Student: The target is chicken transthyretin: APLVSHGSVDSKCPLMVKVLDAVRGSPAANVAVKVFKKAADGTWQDFATGKTTEFGEIHELTTEEQFVEGVYRVEFDTSSYWKGLGLSPFHEYADVVFTANDSGHRHYTIAALLSPFSYSTTAVVSDPQE

The starting antibody Fv, numbered sequentially along each chain, is: VH: QVQLVQSGAEVKKPGASVKVSCKASGYTLINDLIHWVRQAPGQGLEWMGYIFPIDGITKYNEKFKGKATMTSDTSASTAYMELSSLRSDDTAVYYCARFNIPIFGLDYWGQGTTVTVSS VL: DIVMTQSPSTLSASVGDRVTITCKASQSISDDLAWYQQKPGKAPKLLISDADLLQSGVPSRFSGSGSGTEFTLTISSLQPDDFATYFCQQNLNLLATFGQGTKLEIK

Backbone model:
């Protein structure tokens, strides 16, 4: 399958998340998300935060100007999500660590499908310049 | 190429059960939901439920709880749906379909399995 | 529960016509709407995702529009290969609810 979808979901947003709940069959709303960027000294620095909407999305994590080349970590607070639903999760959180924009500026959607004892992530990468 | 290949047509008597298979090729049956959809003769598409093969989590349309049981075998890249206590109104074509997370749609469908329930 | 209602149920048209099929959702589904084409004896084929995103290999005469609760599928110049049944389906949640279908027949 192609690594990049046909024309991508959100061309305005350089970094977007979409979170789905496999148990309920619904968007995962109110999931806290933190984004970190790796600094020159190897430490993780705060980059952005957000909380998923009723549609399971966060569209305005960052701007085109701020989203420069680098190594990023997107962290989903999945344990608070499951505990809020009365379920006992296995993971404390889920994260995705990746290098962005090293072959030119791109747009990223990090999708996560959540279960209490597993999660699946997929990246959709698009070139806003075509 | 990505394909979902379903088991062949079945003719059953009322009260019997049937197990339909859906084998994936050209990709790994792990990261995407597999949906089951039925279509009675001359009718539209009716969603029955899905399975998430990575951990076996299922979600059923309430109409089919107790009627359908969805399972998977990731080592065989195959999803299954068993229908129990068949009645004549269970006569339909049954499709499996992949929900592709990057696309947010059912992008590959099996060819369908016709189940005929007749006395 | 999200209910998807299509109109019309049957549409008769001629080759070359511009046709429009409407799909209404019982609540807002943002742009999370897919369109499928089904020919007799065949599985459905995904045409459009996210209300307006045309899938690879689908002719450009197909287009989709809408957001929220009202969506349309348009075929700008109907071809013989386009006579089929069309279904909309909401993708806001994972419960793949379909509209009842629109049969497009040759006049």
């Amino acid at each position: 399958a192609p690594l990049v979808s046909h024309g991508s979901v959100d061309s305005k947003c350089p970094l977007m998340v979409k979170v789905l709940d496999a148990v309920r069959g619904s968007p995962a709303a109110n999931v806290a998300v933190k984004v970190f960027k790796k600094a020159a000294d190897g430490t993780w620095q705060d980059f952005a935060t957000g909380k998923t909407t009723e549609f399971g999305e966060i569209h305005e994590l960052t701007t085109e100007e701020q989203f420069v080349e680098g190594v990023y970590r997107v962290e989903f607070d999945t344990s608070s999500y499951w505990k809020g639903l009365g379920l006992s999760p296995f993971h404390e959180y889920a994260d995705v660590v990746f290098t962005a924009n090293d072959s030119g500026h791109r747009h990223y959607t990090i999708a996560a499908l959540l279960s209490p004892f597993s999660y699946s992530t997929t990246a959709v990468v698009s070139d806003p310049q075509e | 190429q990505v394909q979902l290949v379903q088991s062949g047509a079945e003719v059953k008597k009322p009260g019997a059960s049937v197990k339909v298979s859906c084998k994936a090729s050209g990709y790994t049956l792990i990261n995407d939901l597999i949906h089951w959809v039925r279509q009675a003769p001359g009718q539209g598409l009716e969603w029955m439920g899905y399975i998430f093969p990575i951990d076996g989590i299922t979600k059923y349309n309430e109409k089919f709880k107790g009627k359908a049981t969805m399972t998977s075998d990731t080592s065989a890249s195959t999803a299954y749906m068993e229908l129990s206590s068949l009645r004549s109104d269970d006569t339909a074509v049954y499709y499996c379909a992949r929900f592709n997370i990057p696309i947010f749609g059912l992008d590959y469908w099996g060819q369908g399995t016709t189940v005929t329930v007749s006395s | 529960d999200i209910v998807m209602t299509q109109s019309p149920s049957t549409l008769s048209a001629s080759v070359g016509d511009r046709v429009t099929i409407t799909c209404k959702a019982s609540q807002s589904i943002s742009d999370d709407l897919a369109w499928y084409q089904q020919k007799p004896g065949k599985a459905p084929k995904l045409l459009i995702s996210d209300a307006d995103l045309l899938q690879s290999g689908v002719p450009s005469r197909f287009s989709g529009s809408g957001s929220g609760t009202e969506f349309t599928l348009t075929i700008s110049s109907l071809q013989p290969d386009d006579f089929a049944t069309y279904f909309c389906q909401q993708n806001l949640n994972l419960l793949a609810t379909f509209g009842q279908g629109t049969k497009l027949e040759i006049k």

All structures and binding outcomes here are computed predictions, not measurements.

The first round is heavy Asn31Leu, where the asparagine only grazes target Ser120. True or false: it would cost some binding.

Tutor: False; predicted binding is retained, and the baseline stays. Leucine also just brushes Ser120, probably too lightly for its chemistry to matter.

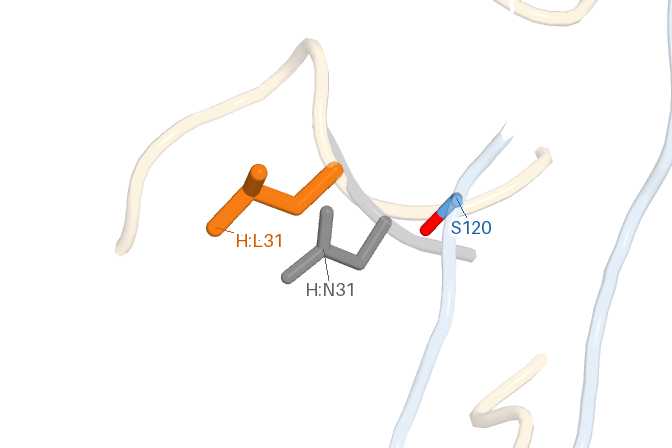
Heavy Asn31Leu beside target Ser120, with the old side chain gray, the new one orange and the target blue. In every panel, a dashed line is a polar contact in that particular model; the text follows the consensus of the predictions, so the two can differ.

Student: Heavy Phe52 rests against target Ala22 and Leu113. How does Phe52Leu change affinity?

Tutor: It probably raises it, and this becomes the baseline. Leucine keeps the Leu113 contact and releases Ala22. A smaller, flexible side chain may fit this hydrophobic patch more comfortably than a ring.

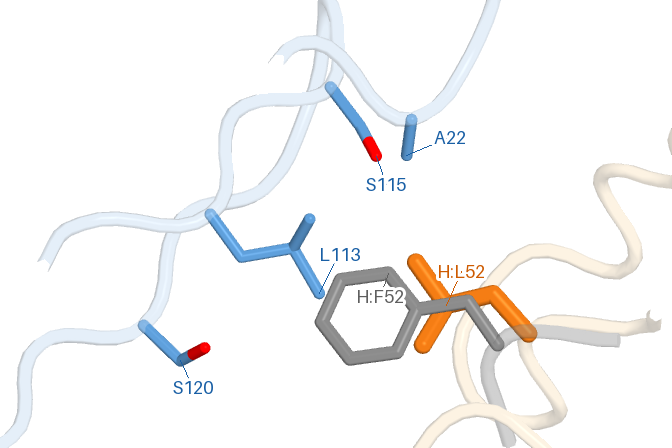
Heavy Phe52Leu near target Ala22 and Leu113.

Student: Heavy Ile57, Ile101 and Pro102 touch target Val23, Leu113 and Thr122, respectively. Can you tell me whether Ile57Phe, Ile101Asn and Pro102Asn together damage the interface?

Tutor: Yes, predicted binding suffers badly, so they are dropped. Heavy Phe57 adds target Ala22 and heavy Asn102 hydrogen-bonds to Thr122, but heavy Asn101 only skims the surface around Leu113. A polar amide may suit that greasy patch poorly, though the mutations aren't separated.

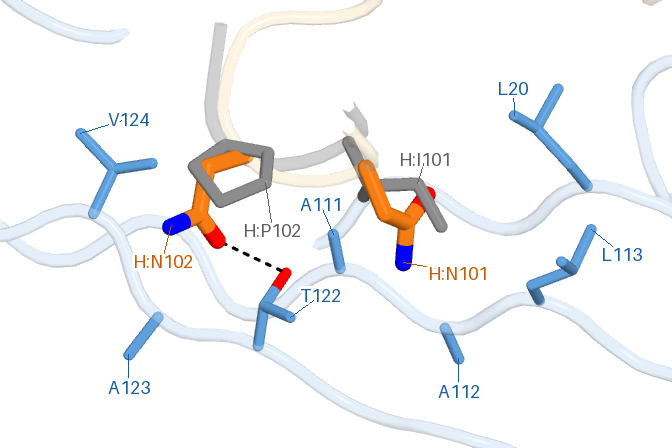
Heavy Ile101Asn and Pro102Asn near target Leu113, Thr122 and Val124.

Student: Heavy Leu33 meets target Leu113, and heavy Lys59 lies against target Arg24. True or false: Leu33Ile with Lys59Tyr would cost binding.

Tutor: False; binding is expected to hold, and the baseline stands. Each replacement keeps its predecessor's partner, suggesting some freedom in which side chain supplies the packing.

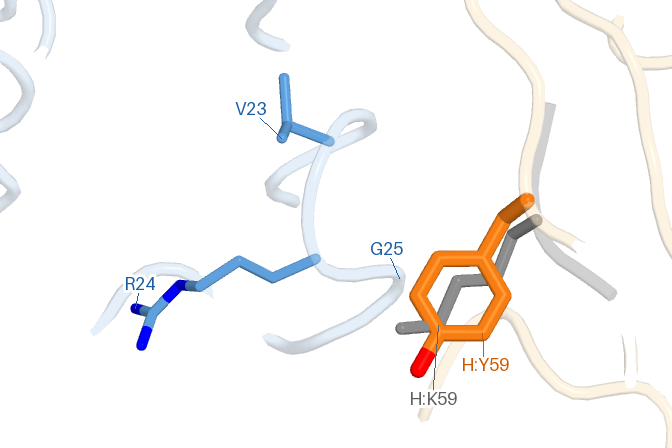
Heavy Lys59Tyr beside target Val23, Arg24 and Gly25.

Student: Heavy Leu33 and Leu52 share target Leu113, while heavy Phe104 touches target Lys18. How do Leu33Val, Leu52Ile and Phe104Val change affinity?

Tutor: They probably lower it, and aren't kept. Heavy Ile52 reaches target Ala22 and Leu113, but heavy Val33 hardly meets Leu113 and heavy Val104 has no stable partner. The valines may simply be too short.

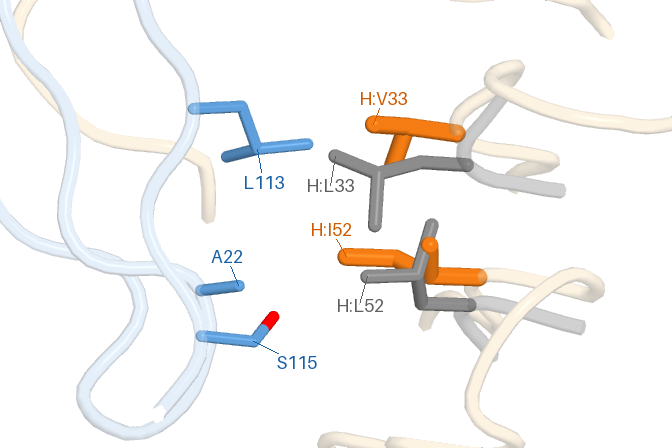
Heavy Leu52Ile and Leu33Val near target Ala22 and Leu113.

Student: Heavy Ile101 contacts target Leu113, light Leu92 contacts target Pro27 and Phe55, and light Asn93 skims target Gly25 through Pro27. Does heavy Ile101His with light Leu92Asp and Asn93Leu damage the interface?

Tutor: Yes, modelled binding suffers, so the baseline stays. Histidine keeps Leu113 and light Leu93 packs against target Leu20 and Gly25, but light Asp92 loses Phe55. Putting polar groups against hydrophobic surfaces may outweigh the added packing.

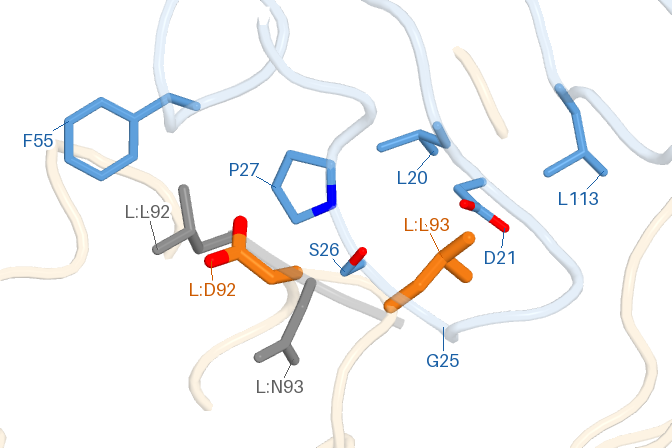
Light Asn93Leu and Leu92Asp near target Leu20, Gly25, Pro27 and Phe55.

Student: Heavy Tyr50 hydrogen-bonds to the target backbone at Ala22 and Gly25; heavy Ile57 and Pro102 touch target Val23 and Thr122. True or false: Tyr50Met, Ile57Phe and Pro102Ser would cost binding.

Tutor: True, the predicted loss is large, and none is kept. Heavy Phe57 adds target Ser115 and Pro116, and heavy Ser102 bonds to Thr122, but methionine lacks tyrosine's hydroxyl and loses the backbone bonds. That is a plausible cause, although the earlier large loss also involved Ile57Phe and a polar residue at heavy 102.

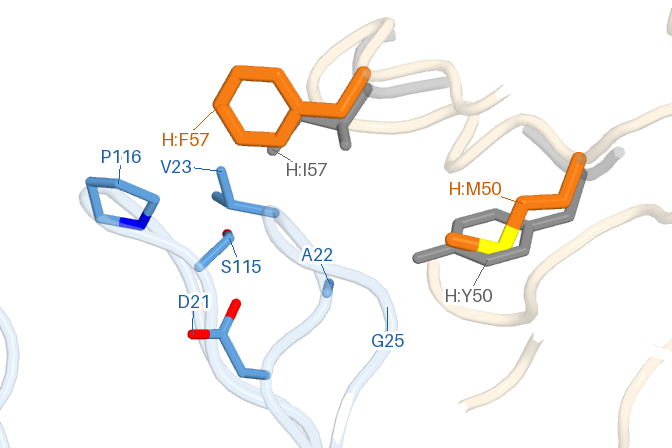
Heavy Ile57Phe and Tyr50Met near target Ala22, Val23, Gly25 and Pro116.

Student: Heavy Ile101 touches target Leu113, heavy Phe104 touches target Lys18, and light Ser30 grazes target Glu57. How do heavy Ile101Leu and Phe104Trp with light Ser30Arg change affinity?

Tutor: They raise predicted affinity slightly, and all join the baseline. Heavy Leu101 spreads over target Ala111, Ala112, Leu113 and Thr122, while heavy Trp104 adds target Leu20. Light Arg30 forms a salt bridge with Glu57, leans on target Phe55 and hydrogen-bonds to target His59. Fuller packing and complementary charge could both contribute.

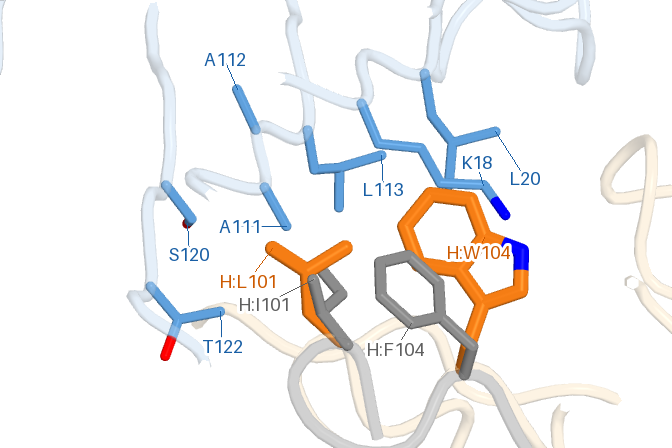
Heavy Ile101Leu and Phe104Trp near target Lys18, Leu20, Leu113 and Thr122.

Student: Heavy Asp55 hydrogen-bonds to target Ser115 and Ser118, and heavy Pro102 sits on target Thr122. Would Asp55Glu with Pro102Ala damage the interface?

Tutor: No, modelled binding benefits slightly, and both carry forward. Glutamate keeps the serine bonds, bonds to the target backbone at Phe117 and Ser118, and packs against Phe117. Alanine makes only glancing contact. The longer acid's reach may help, but so might removing proline.

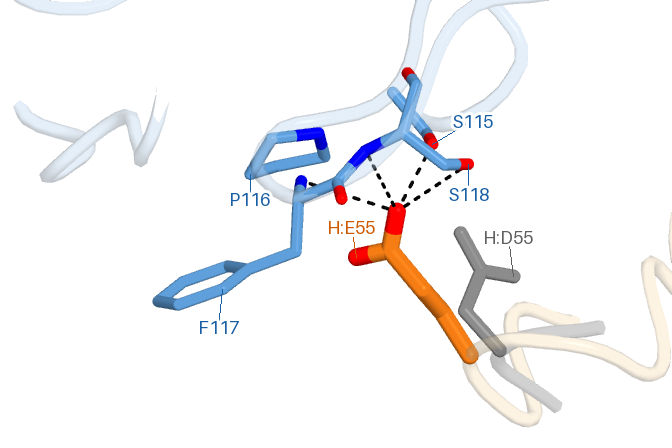
Heavy Asp55Glu beside target Ser115, Phe117 and Ser118.

Student: Light Asp31 has no lasting target contact. True or false: Asp31Tyr would cost binding.

Tutor: False; predicted binding is retained, and the baseline is unchanged. Tyrosine packs against target Leu3 and His6 and bonds to the nearby backbone. This N-terminal stretch may be too mobile to reward contact.

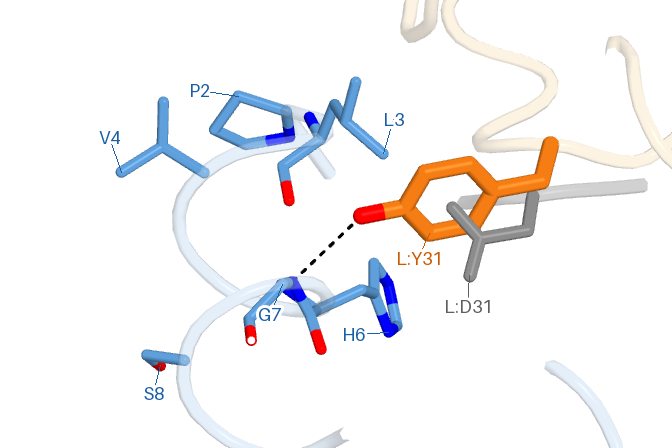
Light Asp31Tyr near target Leu3, His6 and Gly7.

Student: Light Asp32 forms a salt bridge with target Lys18 but sits near the similarly charged target Glu57. How does Asp32Tyr change affinity?

Tutor: It probably leaves it unchanged, so aspartate stays. Tyrosine packs against both and hydrogen-bonds to Glu57. Losing an attraction and a repulsion together may roughly balance out.

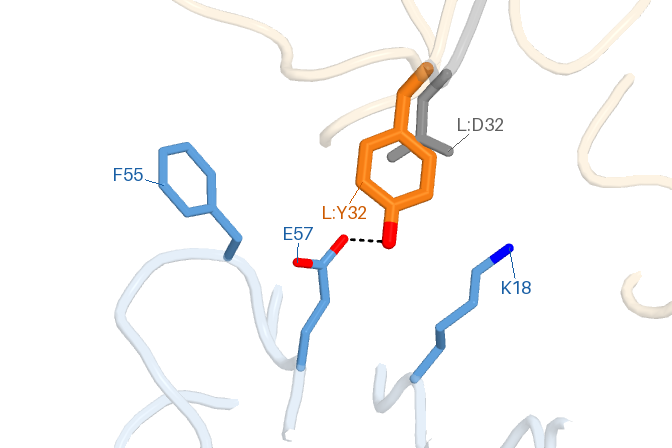
Light Asp32Tyr beside target Lys18 and Glu57.

Student: Heavy Trp104 covers target Lys18 and Leu20, light Arg30 engages target Phe55, Glu57 and His59, and light Leu53 brushes target His6. Does heavy Trp104Gln with light Arg30Gln and Leu53Arg harm the interface?

Tutor: No, binding is predicted to hold, and the baseline remains. Heavy Gln104 still reaches Lys18, light Gln30 keeps Phe55 and hydrogen-bonds to Glu57, and light Arg53 grazes target Val124. The glutamines apparently preserve enough contact without a ring or a charge.

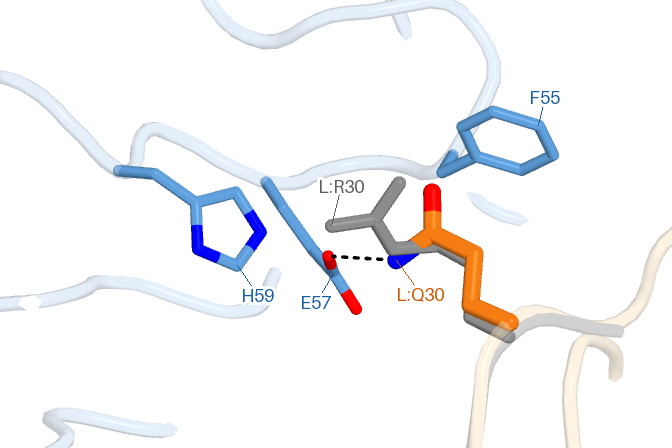
Light Arg30Gln near target Phe55, Glu57 and His59.

Student: Heavy Glu55 bonds to target Ser115, Phe117 and Ser118. Heavy Leu101 covers target Ala111 through Leu113 and Ser120 through Thr122, while light Asp31 lacks a steady partner. True or false: heavy Glu55Thr and Leu101Trp with light Asp31Tyr would cost binding.

Tutor: True, computed binding falls sharply, and they are discarded. Threonine loses the hydrogen bonds, tryptophan loses Ala112 and Leu113, and tyrosine touches target Val4. Heavy Leu33 also comes off Leu113. Since Asp31Tyr alone is neutral, suspicion falls on the heavy mutations; tryptophan may be too bulky here.

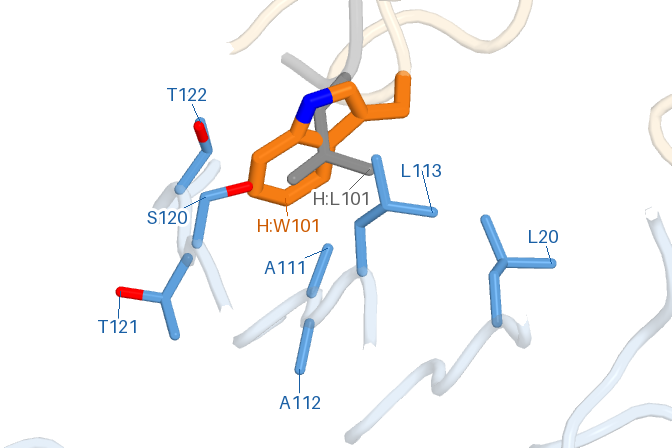
Heavy Leu101Trp near target Ala111, Leu113, Ser120 and Thr122.

Student: How does light Asp31Ser, at that same unengaged position, change affinity?

Tutor: Predicted affinity is about the same, so the baseline stays. Serine finds no stable partner either, suggesting this position contributes little.

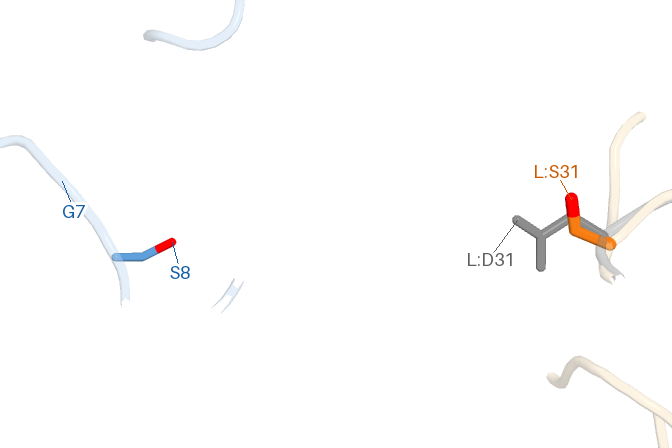
Light Asp31Ser near target Gly7 and Ser8.

Student: Heavy Glu55 bonds around target Ser115 and Ser118, and light Arg30 pairs with target Glu57. Can you tell me whether Glu55His with Arg30Asn damages the interface?

Tutor: No, modelled binding holds, though neither is adopted. Histidine packs against target Phe117 without the hydrogen bonds, while asparagine touches target Phe55 and bonds to Glu57. The bonds from heavy Glu55 therefore look dispensable, at least when packing remains.

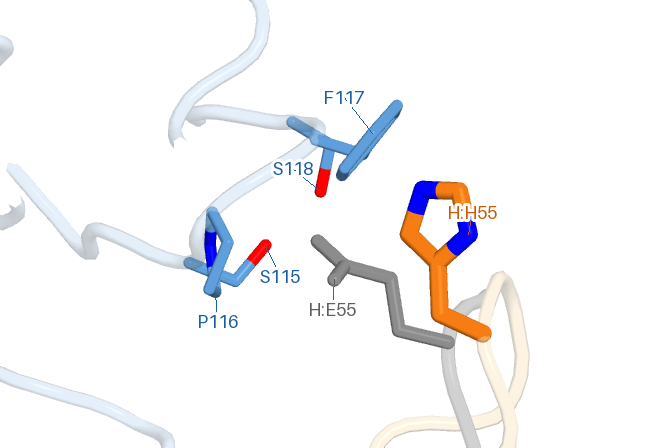
Heavy Glu55His beside target Ser115, Phe117 and Ser118.

Student: Heavy Glu55 also reaches the target backbone, and heavy Trp104 lies on target Lys18 and Leu20. True or false: reverting them with Glu55Asp and Trp104Phe would cost binding.

Tutor: False; expected binding is retained, and the baseline stands. Aspartate keeps only the bonds to the serine side chains, and phenylalanine covers target Lys18, Leu20 and Ala111. This hints that the earlier gains owe something to the accompanying mutations.

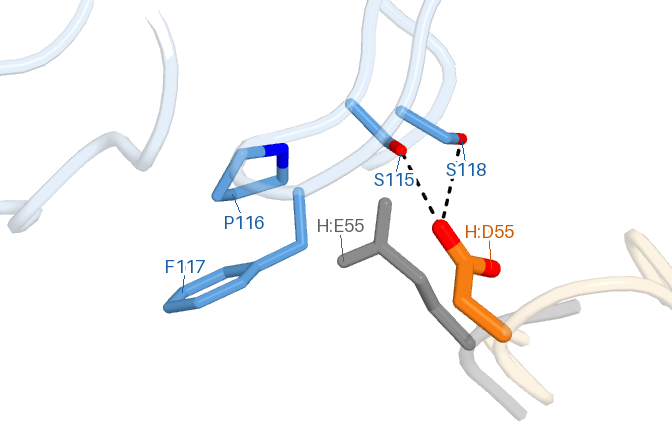
Heavy Glu55Asp near target Ser115, Phe117 and Ser118.

Student: Heavy Gly105 makes no consistent contact, and light Leu53 only brushes target His6. How do Gly105Ala and Leu53Thr change affinity?

Tutor: They are predicted to leave it unchanged, and aren't carried forward. Neither new side chain settles against the target, which probably explains the indifference.

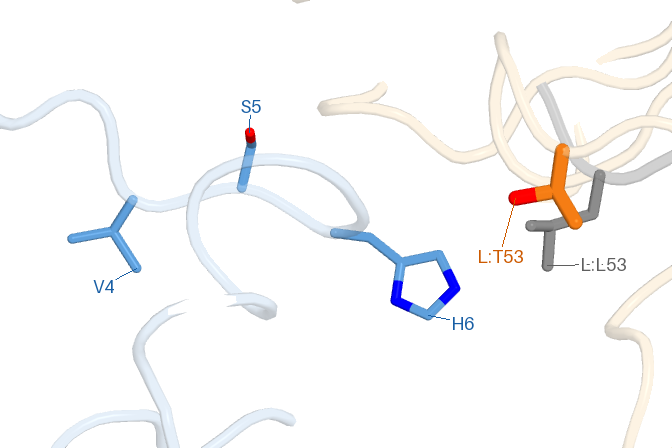
Light Leu53Thr near target Val4, Ser5 and His6.

Student: Light Ser28 grazes target Phe55, light Leu92 packs against it, and light Arg30 engages it along with target Glu57 and His59. Do Ser28Tyr, Arg30Asn and Leu92Ala damage the interface?

Tutor: No, predicted binding holds, and so does the baseline. Alanine loses Phe55, but tyrosine picks it up, and asparagine keeps Phe55 and a hydrogen bond to Glu57. The new ring may compensate for the missing leucine.

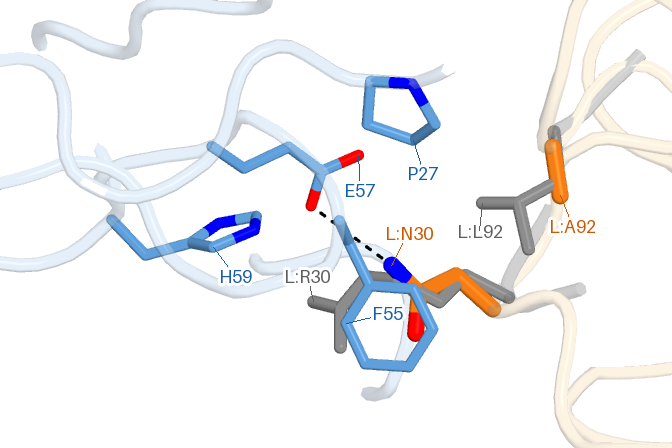
Light Arg30Asn and Leu92Ala near target Pro27, Phe55 and Glu57.

Student: Which design comes out best overall?

Tutor: The one carrying heavy Phe52Leu, Asp55Glu, Ile101Leu, Pro102Ala and Phe104Trp with light Ser30Arg. It is predicted to bind far better than the start: VH: QVQLVQSGAEVKKPGASVKVSCKASGYTLINDLIHWVRQAPGQGLEWMGYILPIEGITKYNEKFKGKATMTSDTSASTAYMELSSLRSDDTAVYYCARFNLAIWGLDYWGQGTTVTVSS VL: DIVMTQSPSTLSASVGDRVTITCKASQSIRDDLAWYQQKPGKAPKLLISDADLLQSGVPSRFSGSGSGTEFTLTISSLQPDDFATYFCQQNLNLLATFGQGTKLEIK

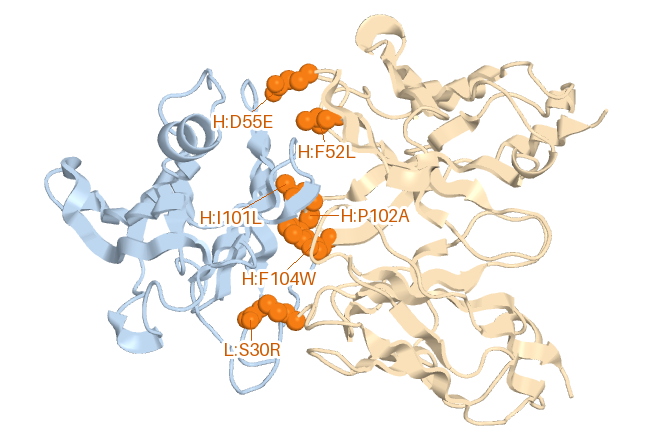
The final complex, with the target pale blue, the binder pale orange and the mutated side chains as orange spheres.

Student: What does this target want from a binder?

Tutor: The predictions favor medium-sized aliphatic side chains around target Leu113: leucine at heavy 52 and 101, and leucine or isoleucine at heavy 33. Only Phe52Leu shows its benefit in a round by itself. Nearby, they favor keeping heavy Tyr50 bonded to the target backbone and heavy Ile57 on target Val23. Heavy Phe99 and light Leu94, never varied, cover target Leu20.

Other contacts allow more choice. Heavy 104 accepts tryptophan, phenylalanine or glutamine, all long enough to reach target Lys18. Heavy 55 accepts glutamate, aspartate or histidine. Light 30 suits arginine or an amide that touches target Phe55 and bonds to target Glu57.

The combinations predicted to weaken binding include polar or very bulky residues at heavy 101, valines at heavy 33 and 104, aspartate at light 92, methionine at heavy 50, threonine at heavy 55, and heavy Phe57 with a polar heavy 102. These are best avoided, though none is tested alone. Extra contacts with the target's N-terminal stretch bring no predicted gain.